Researcher: The target is a DUF3992 domain-containing protein from an unclassified Paenibacillus: MKCGHKHRRMCRSHPTPLCPPTTNNIILPQPPYIHPPDPPKKHKASYTFDKECCGSILLQGEQSEFQLWELDVLSTQTLTQISIFINDKSTQALEIDVVGITTKHMIVPPGSTVNYIGQSVTAVRVPSQGSDSTYIEGKYVISTTLTMQS

The starting design is a 93-residue minibinder: GLTPLEKFEAAAEEIRELFEERVPEDDPELLERLEELKQPYLDAAKEFFESEDGVELRDGDVEFEFDGDSISLITTFVEEDGIPIYSITRTIR

In silico complex, binder last:
């Protein structure tokens, strides 16, 4: 059989998420406007940062667990929007874990965009899934607003 | 019987077939028939996502958005405290 030895050249810590421009005809739908209420508070200095990561999804065959995104900063509050599109050429829905205080399981059927907005999200994970006939293709955008106190 | 996923796909297919038969988005008969399909589509979506997530979803709503050649089915649910925090959009051309 012509299988060379498995070459494990993993860019596991090469996360330069180069967000491709969203030039496709199918654009992530605009989520419902959500304006989180300001917490009641004493006067303290605080400030916010917005971060956005995007990428492509391609699963072929059996796939071991891996992470799409991981929060790499300490923060007192986060608000994270997760948008995942799976195109209709895909053979099955994509399963996702949204990791935080609890883990939410999220399913994205072919031809659909699913949006989720949550607090205290620390990772977005693709659990082990797929079989020899699996083909899943899509895109994701993860936007995080971090609130920090000085 | 049908699985929750098969019910969800079937509800979307009914809307697709109706949209393919009618072109003008301002046709009041088309709009009335689409409106009648909202609740079945919403019910199937809720059943599917609850069956996969193991959570209770509330306050579901479906909006149709027309963009010339396509219709987008924008479904939102609330998990807690009245703010919409979960949505799914399906675009049919």
């Amino acid at each position: 059989m012509k299988c060379g030895h498995k070459h494990r050249r993993m860019c596991r810590s090469h996360p330069t998420p180069l967000c491709p421009p969203t030039t496709n005809n199918i654009i992530l739908p605009q989520p419902p406007y959500i304006h989180p209420p300001d917490p009641p508070k004493k006067h303290k200095a605080s400030y916010t940062f917005d971060k956005e990561c995007c990428g492509s999804i391609l699963l072929q065959g059996e796939q071991s667990e891996f992470q799409l995104w991981e929060l790499d900063v300490l923060s007192t509050q986060t608000l994270t929007q997760i948008s995942i599109f799976i195109n209709d050429k895909s053979t099955q829905a994509l399963e996702i874990d949204v990791v935080g205080i609890t883990t939410k399981h999220m399913i994205v059927p072919p031809g659909s965009t699913v949006n989720y907005i949550g607090q205290s999200v620390t990772a977005v994970r693709v659990p082990s899934q797929g079989s020899d006939s699996t083909y899943i293709e899509g895109k994701y955008v993860i936007s995080t607003t971090l609130t920090m106190q000085s | 019987g049908l699985t929750p996923l098969e019910k969800f796909e079937a509800a979307a297919e009914e809307i697709r077939e109706l949209f393919e038969e009618r072109v003008p988005e301002d046709d009041p008969e088309l709009l009335e028939r689409l409106e009648e399909l909202k609740q079945p589509y919403l019910d199937a979506a809720k059943e599917f996502f609850e069956s996969e997530d193991g959570v209770e979803l509330r306050d579901g709503d479906v909006e149709f958005e027309f963009d010339g050649d396509s219709i987008s089915l924008i479904t939102t649910f609330v998990e807690e405290d009245g703010i919409p925090i979960y949505s799914i959009t399906r675009t049919i051309r």

Where do they meet?

Modeller: Binder strand 3 pairs with the backbone of target T113, N115 and I117, while helix 2 covers target I107, P109 and V114. Residues numbered above 100 are the target's, and the rest are the binder's unless stated. All structures and binding effects here are computed predictions, not laboratory measurements.

Researcher: Loop residue E79 forms a salt bridge with K104, and I88 in strand 3 rests against P109, S112 and V114. Does E79S+I88K leave binding unchanged?

Modeller: No, predicted binding drops sharply, so the start remains the reference, our best design so far. No reliable pose emerges, perhaps because a salt bridge disappears while a charge enters a largely nonpolar patch.

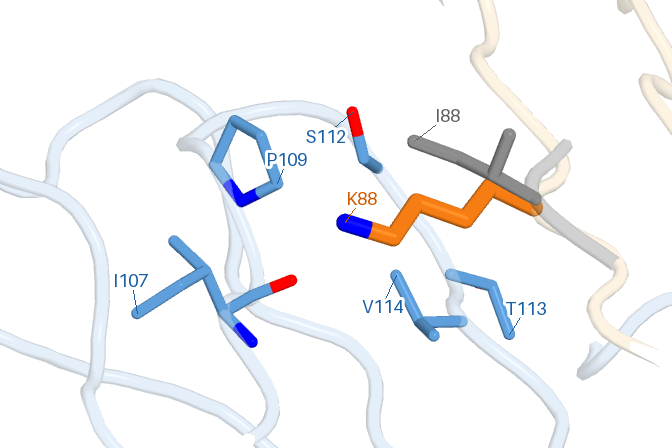
I88K overlaid on the earlier pose near target P109, S112 and V114, with the old side chain gray, the new orange and target residues blue. In every panel, a dashed line is a polar contact in that particular model; some don't hold up in repeat predictions, and the text doesn't count them.

Researcher: F8 in helix 1 grazes P109, and R90 in strand 3 hydrogen-bonds to S112. What consequence does F8K+R90T have?

Modeller: Predicted binding becomes much weaker, with no dependable placement. Either the lost ring or the shorter reach at 90 could be responsible.

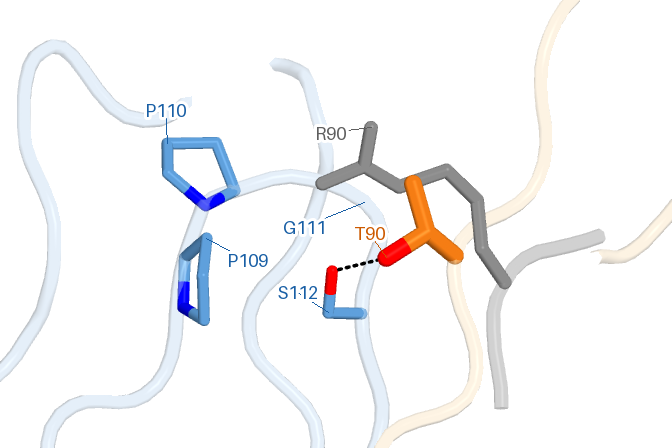
R90T beside target P109 to S112.

Researcher: Loop residue V55 brushes K104, and Y86 in strand 3 lies against K104, V114 and Y116. Is V55I+Y86M harmful or helpful?

Modeller: Helpful, the prediction suggests, and this becomes the reference. I55 has no steady contact, and M86 only skims V114 and N115. However, D53 trades its K104 salt bridge for contact with M106 and a hydrogen bond to the I107 backbone. Removing the bulky ring may let helix 2 settle differently, though neither edit is isolated.

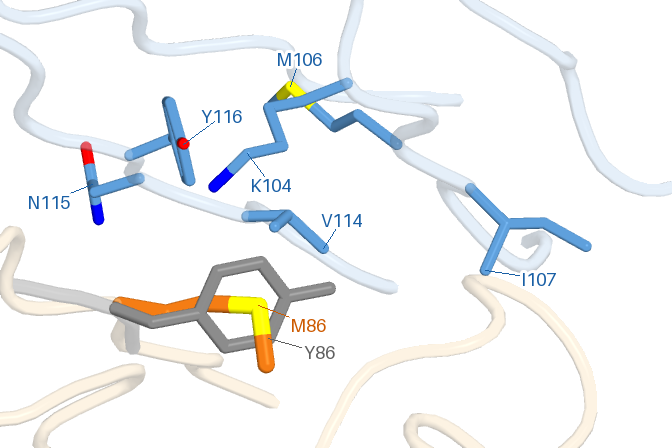
Y86M among target K104, V114, N115 and Y116.

Researcher: Loop residue L57 has no steady partner, and R90 leans on S112. Verdict on L57F+R90K?

Modeller: About neutral as modelled, so neither edit is kept. F57 also lacks a partner, while K90 hydrogen-bonds to the P110 backbone. Lysine, likewise long and positive, seems able to replace arginine.

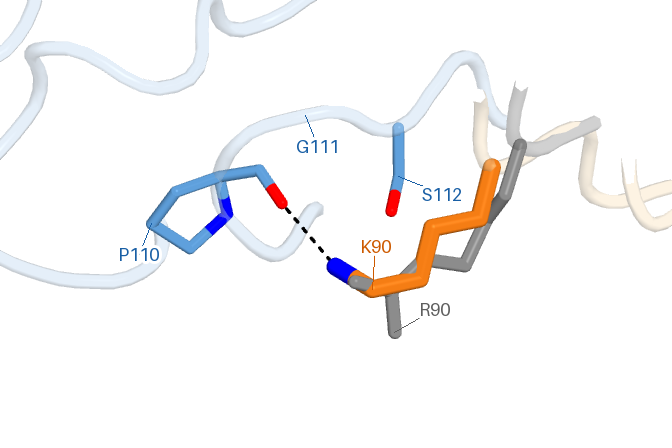
R90K near target P110, G111 and S112.

Researcher: E80Q+R90G changes a loop residue without lasting contact and removes the side chain touching S112. Is binding unchanged?

Modeller: No, computed binding falls steeply, and the pose is uncertain. Glycine has no reach and may also loosen the strand, although E80Q could contribute.

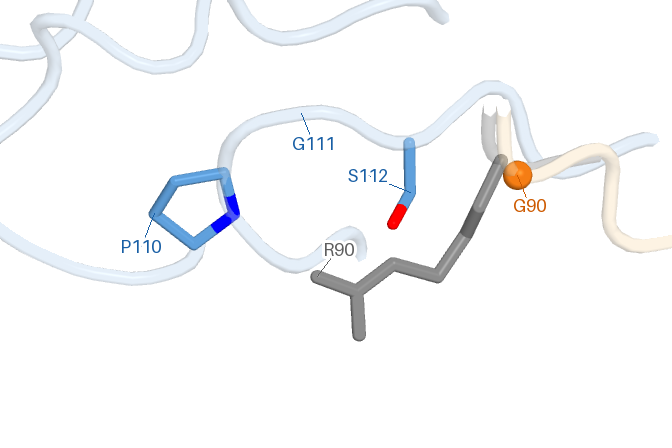
R90G overlaid on the earlier pose by target P110 to S112.

Researcher: D53 in helix 2 touches H105 and M106 and bonds to the I107 backbone. S87 in strand 3 bonds to N115 through backbone and side chain. What does D53E+S87Y do?

Modeller: Binding is predicted to weaken. E53 keeps those contacts and adds packing against I107. Y87 keeps the backbone pairing and bonds to target Q81, but its side chain now merely rests on N115. Losing serine's hydrogen bond may be part of the cost.

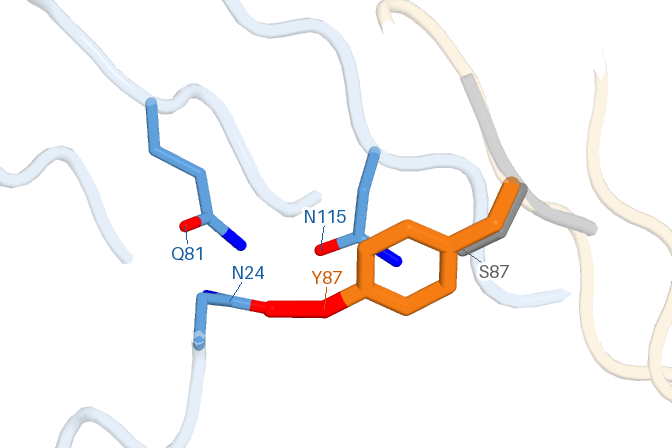
S87Y near target N24, Q81 and N115, with the old binder overlaid on the new pose.

Researcher: E79 has no steady contact in this reference, and I85 in strand 3 pairs with the I117 backbone. Does E79R+I85R help or harm?

Modeller: It harms predicted binding. R79 reaches Y116 but sits near the positive K104, and R85 only grazes I117. Repulsion and a frayed strand pairing probably outweigh new contacts from I83 to I117 and Q119.

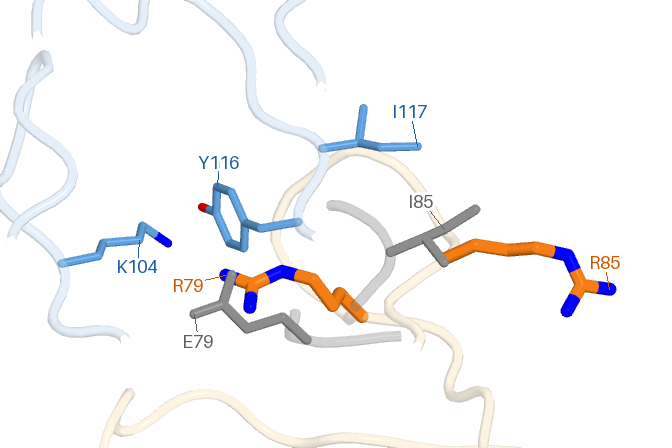
E79R+I85R with target K104, Y116 and I117.

Researcher: D53 contacts H105 through I107, I85 pairs with I117, M86 skims V114 and N115, and R90 meets S112. Verdict on D53N+I85V+M86L+R90L?

Modeller: Strongly detrimental in the prediction, with no trustworthy pose. Position 90 again loses its positive charge, but four simultaneous edits obscure the cause.

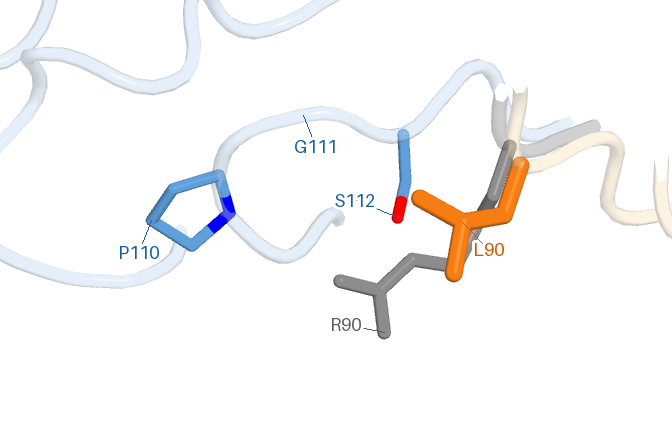
R90L alongside target P110 to S112.

Researcher: F49 in helix 2 covers I107, P109 and V114, while E79 is unengaged. Does F49D+E79K leave binding as it is?

Modeller: No, modelled binding goes down. The pose shifts, D49 forms a salt bridge with K104, and K79 finds no partner. E52 and D53 lose their holds on I107. A charge pair seems a poor substitute for aromatic cover on this nonpolar patch.

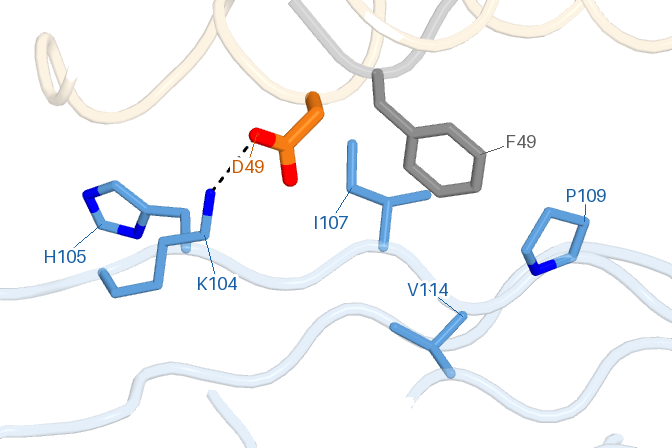
F49D among target K104, I107, P109 and V114.

Researcher: With I85 paired to I117 and M86 brushing V114 and N115, what follows from I85T+M86F?

Modeller: Weaker predicted binding. T85 keeps the pairing and F86 presses against V114, but F49 loses I107. As with the original tyrosine, a ring at 86 may hinder how helix 2 sits.

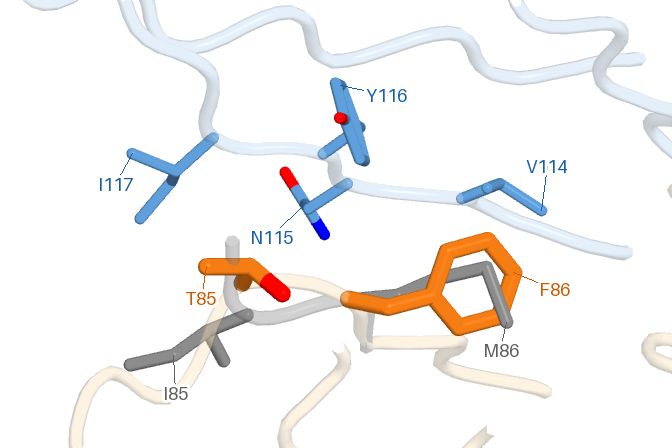
I85T+M86F opposite target V114 to I117.

Researcher: I85R+M86F+S87E+I88V changes consecutive strand residues facing I117, N115 and V114. Harmful or helpful?

Modeller: Very harmful, by prediction. The strand's hydrogen bonds survive, and F86 and V88 both touch V114, yet F49 loses I107 and D53 loses H105 and M106. Strand pairing apparently cannot compensate for poorer helix packing.

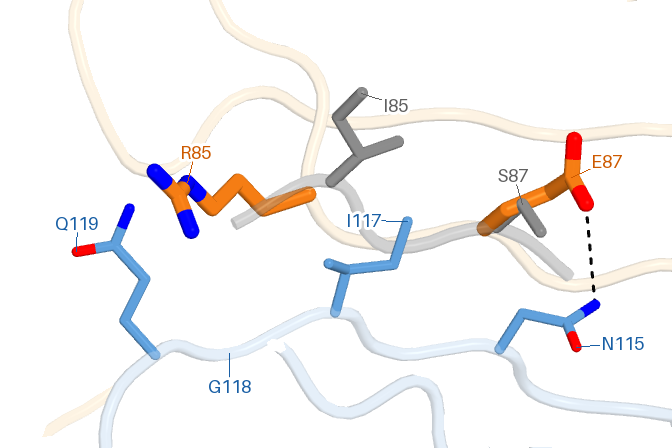
S87E+I85R beside target N115, I117 and Q119.

Researcher: E52 in helix 2 rests on I107, E80 has no steady partner, I85 pairs with I117, and R90 touches S112. Verdict on E52M+E80D+I85N+R90T?

Modeller: Severely detrimental as computed, with no settled placement. R90T is again a suspect, and asparagine generally suits strands less than isoleucine does.

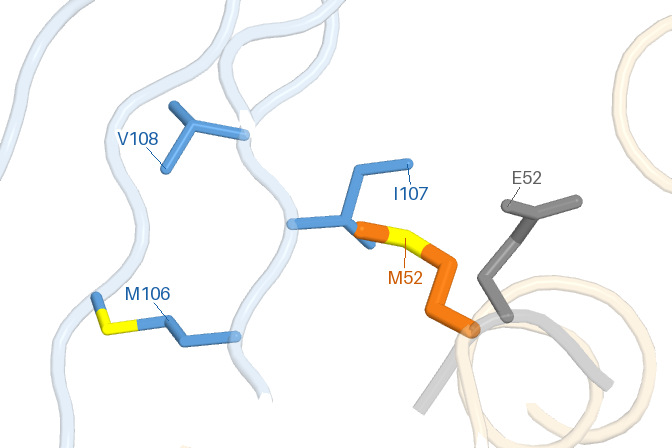
E52M overlaid on the earlier pose near target M106, I107 and V108.

Researcher: S87 bonds to N115, and I88 sits against V114. Does S87E+I88V alone leave binding unchanged?

Modeller: No, expected binding declines, though less than with I85R+M86F added. V88 still touches V114, but E87 keeps only the backbone bond to N115, and D53 loses M106 and its I107 bond. The strand's side chains seem to influence the helix's fit.

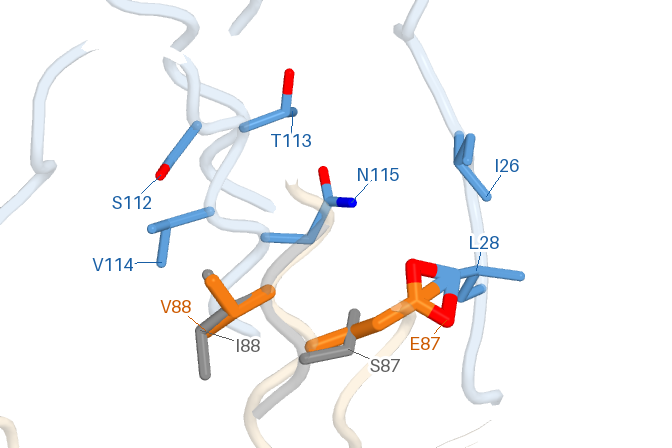
S87E+I88V near target V114 and N115, with the old binder overlaid on the new pose.

Researcher: E79 is unengaged, loop residue P84 grazes I117, M86 skims V114 and N115, and S87 bonds to N115. What is the effect of E79L+P84L+M86R+S87T?

Modeller: Far weaker predicted binding, without a credible pose to explain it. Arginine near K104 might be repelled, or losing proline might loosen the loop.

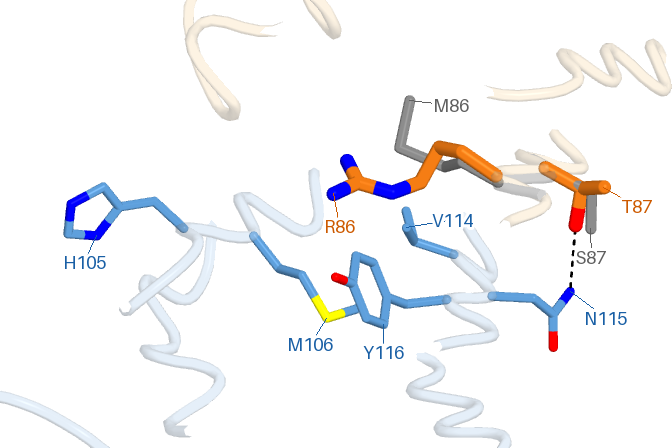
M86R+S87T facing target V114, N115 and Y116.

Researcher: E52 touches I107, D53 contacts H105 through I107, loop residue R58 has no lasting contact, and R90 meets S112. Is E52S+D53T+R58A+R90K harmful or helpful?

Modeller: Very helpful in the prediction, and this candidate becomes the reference. S52 and the T53 backbone both hydrogen-bond to the H105 backbone, and K90 bonds to the P110 backbone. A58 stays unengaged. I55 gains K104 and Y116, and L5 gains P109, although F49 gives up I107 and P109. Small, uncharged residues may fit this target strand more closely, but no single edit can take the credit.

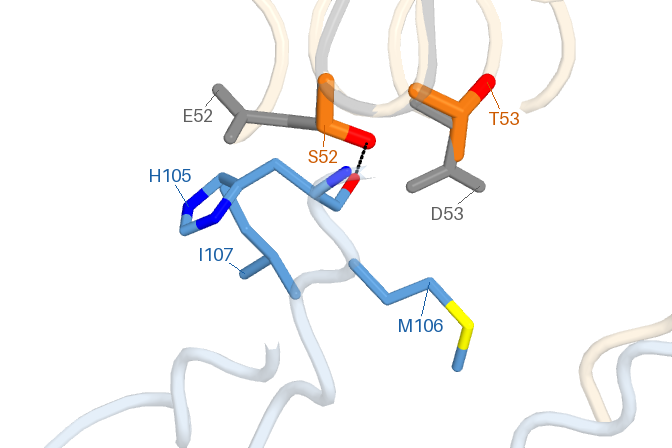
E52S+D53T along target H105 to I107, with the old binder overlaid on the new pose.

Researcher: F49 now rests on V114, and T89 in strand 3 pairs with the T113 backbone. Verdict on F49I+T89V?

Modeller: Detrimental as modelled. V89 keeps the pairing, but I49 has no steady contact, and I55 and M86 lose Y116, though P84 gains it. Isoleucine probably lacks the ring's reach.

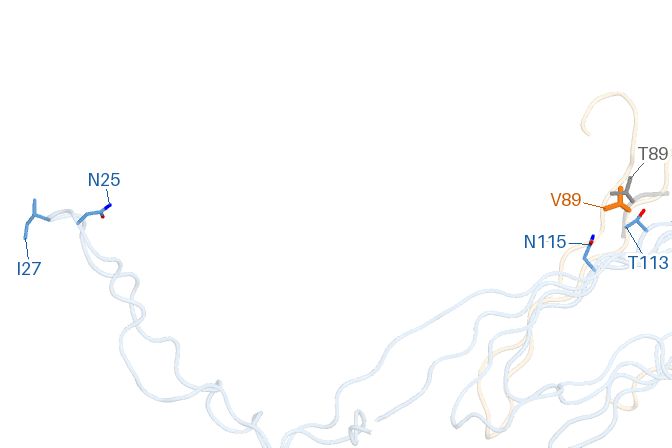
T89V near target N25, I27, T113 and N115.

Researcher: Which design is best overall?

Modeller: The one carrying V55I+Y86M and E52S+D53T+R58A+R90K, predicted to bind far better than the start: GLTPLEKFEAAAEEIRELFEERVPEDDPELLERLEELKQPYLDAAKEFFESSTGIELADGDVEFEFDGDSISLITTFVEEDGIPIMSITKTIR

Its confidently modelled interface also pairs T91 with the G111 backbone and includes a salt bridge from binder R93 to target D88.

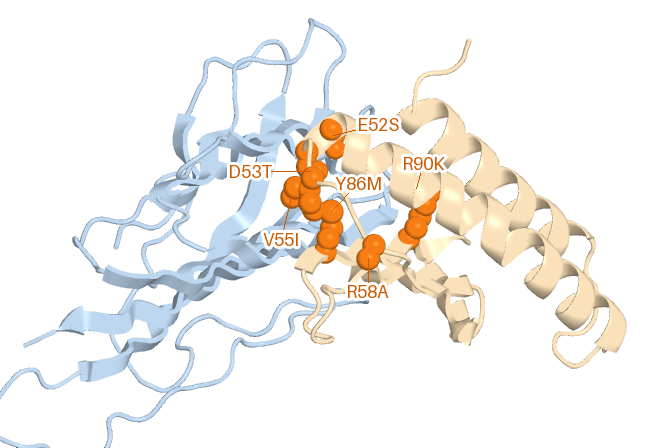
The final complex, with the target pale blue, the binder pale orange and side chains that differ from the start as orange spheres.

Researcher: What does this target want from a binder?

Modeller: The predictions favor backbone pairing in two places: binder 85, 87, 89 and 91 along target G111 to I117, and small polar residues at 52 and 53 against H105. They favor nonpolar cover of I107, P109, V114 and Y116, supplied by L5, F8, F48, F49, I55, a flexible M86 and I88. Serine suits position 87, and a long, positive side chain suits 90.

They disfavor charge at 49 or 88, rings or arginine at 86, positive residues near K104, and uncharged replacements at 90. Because every candidate combines edits, each preference remains an inference.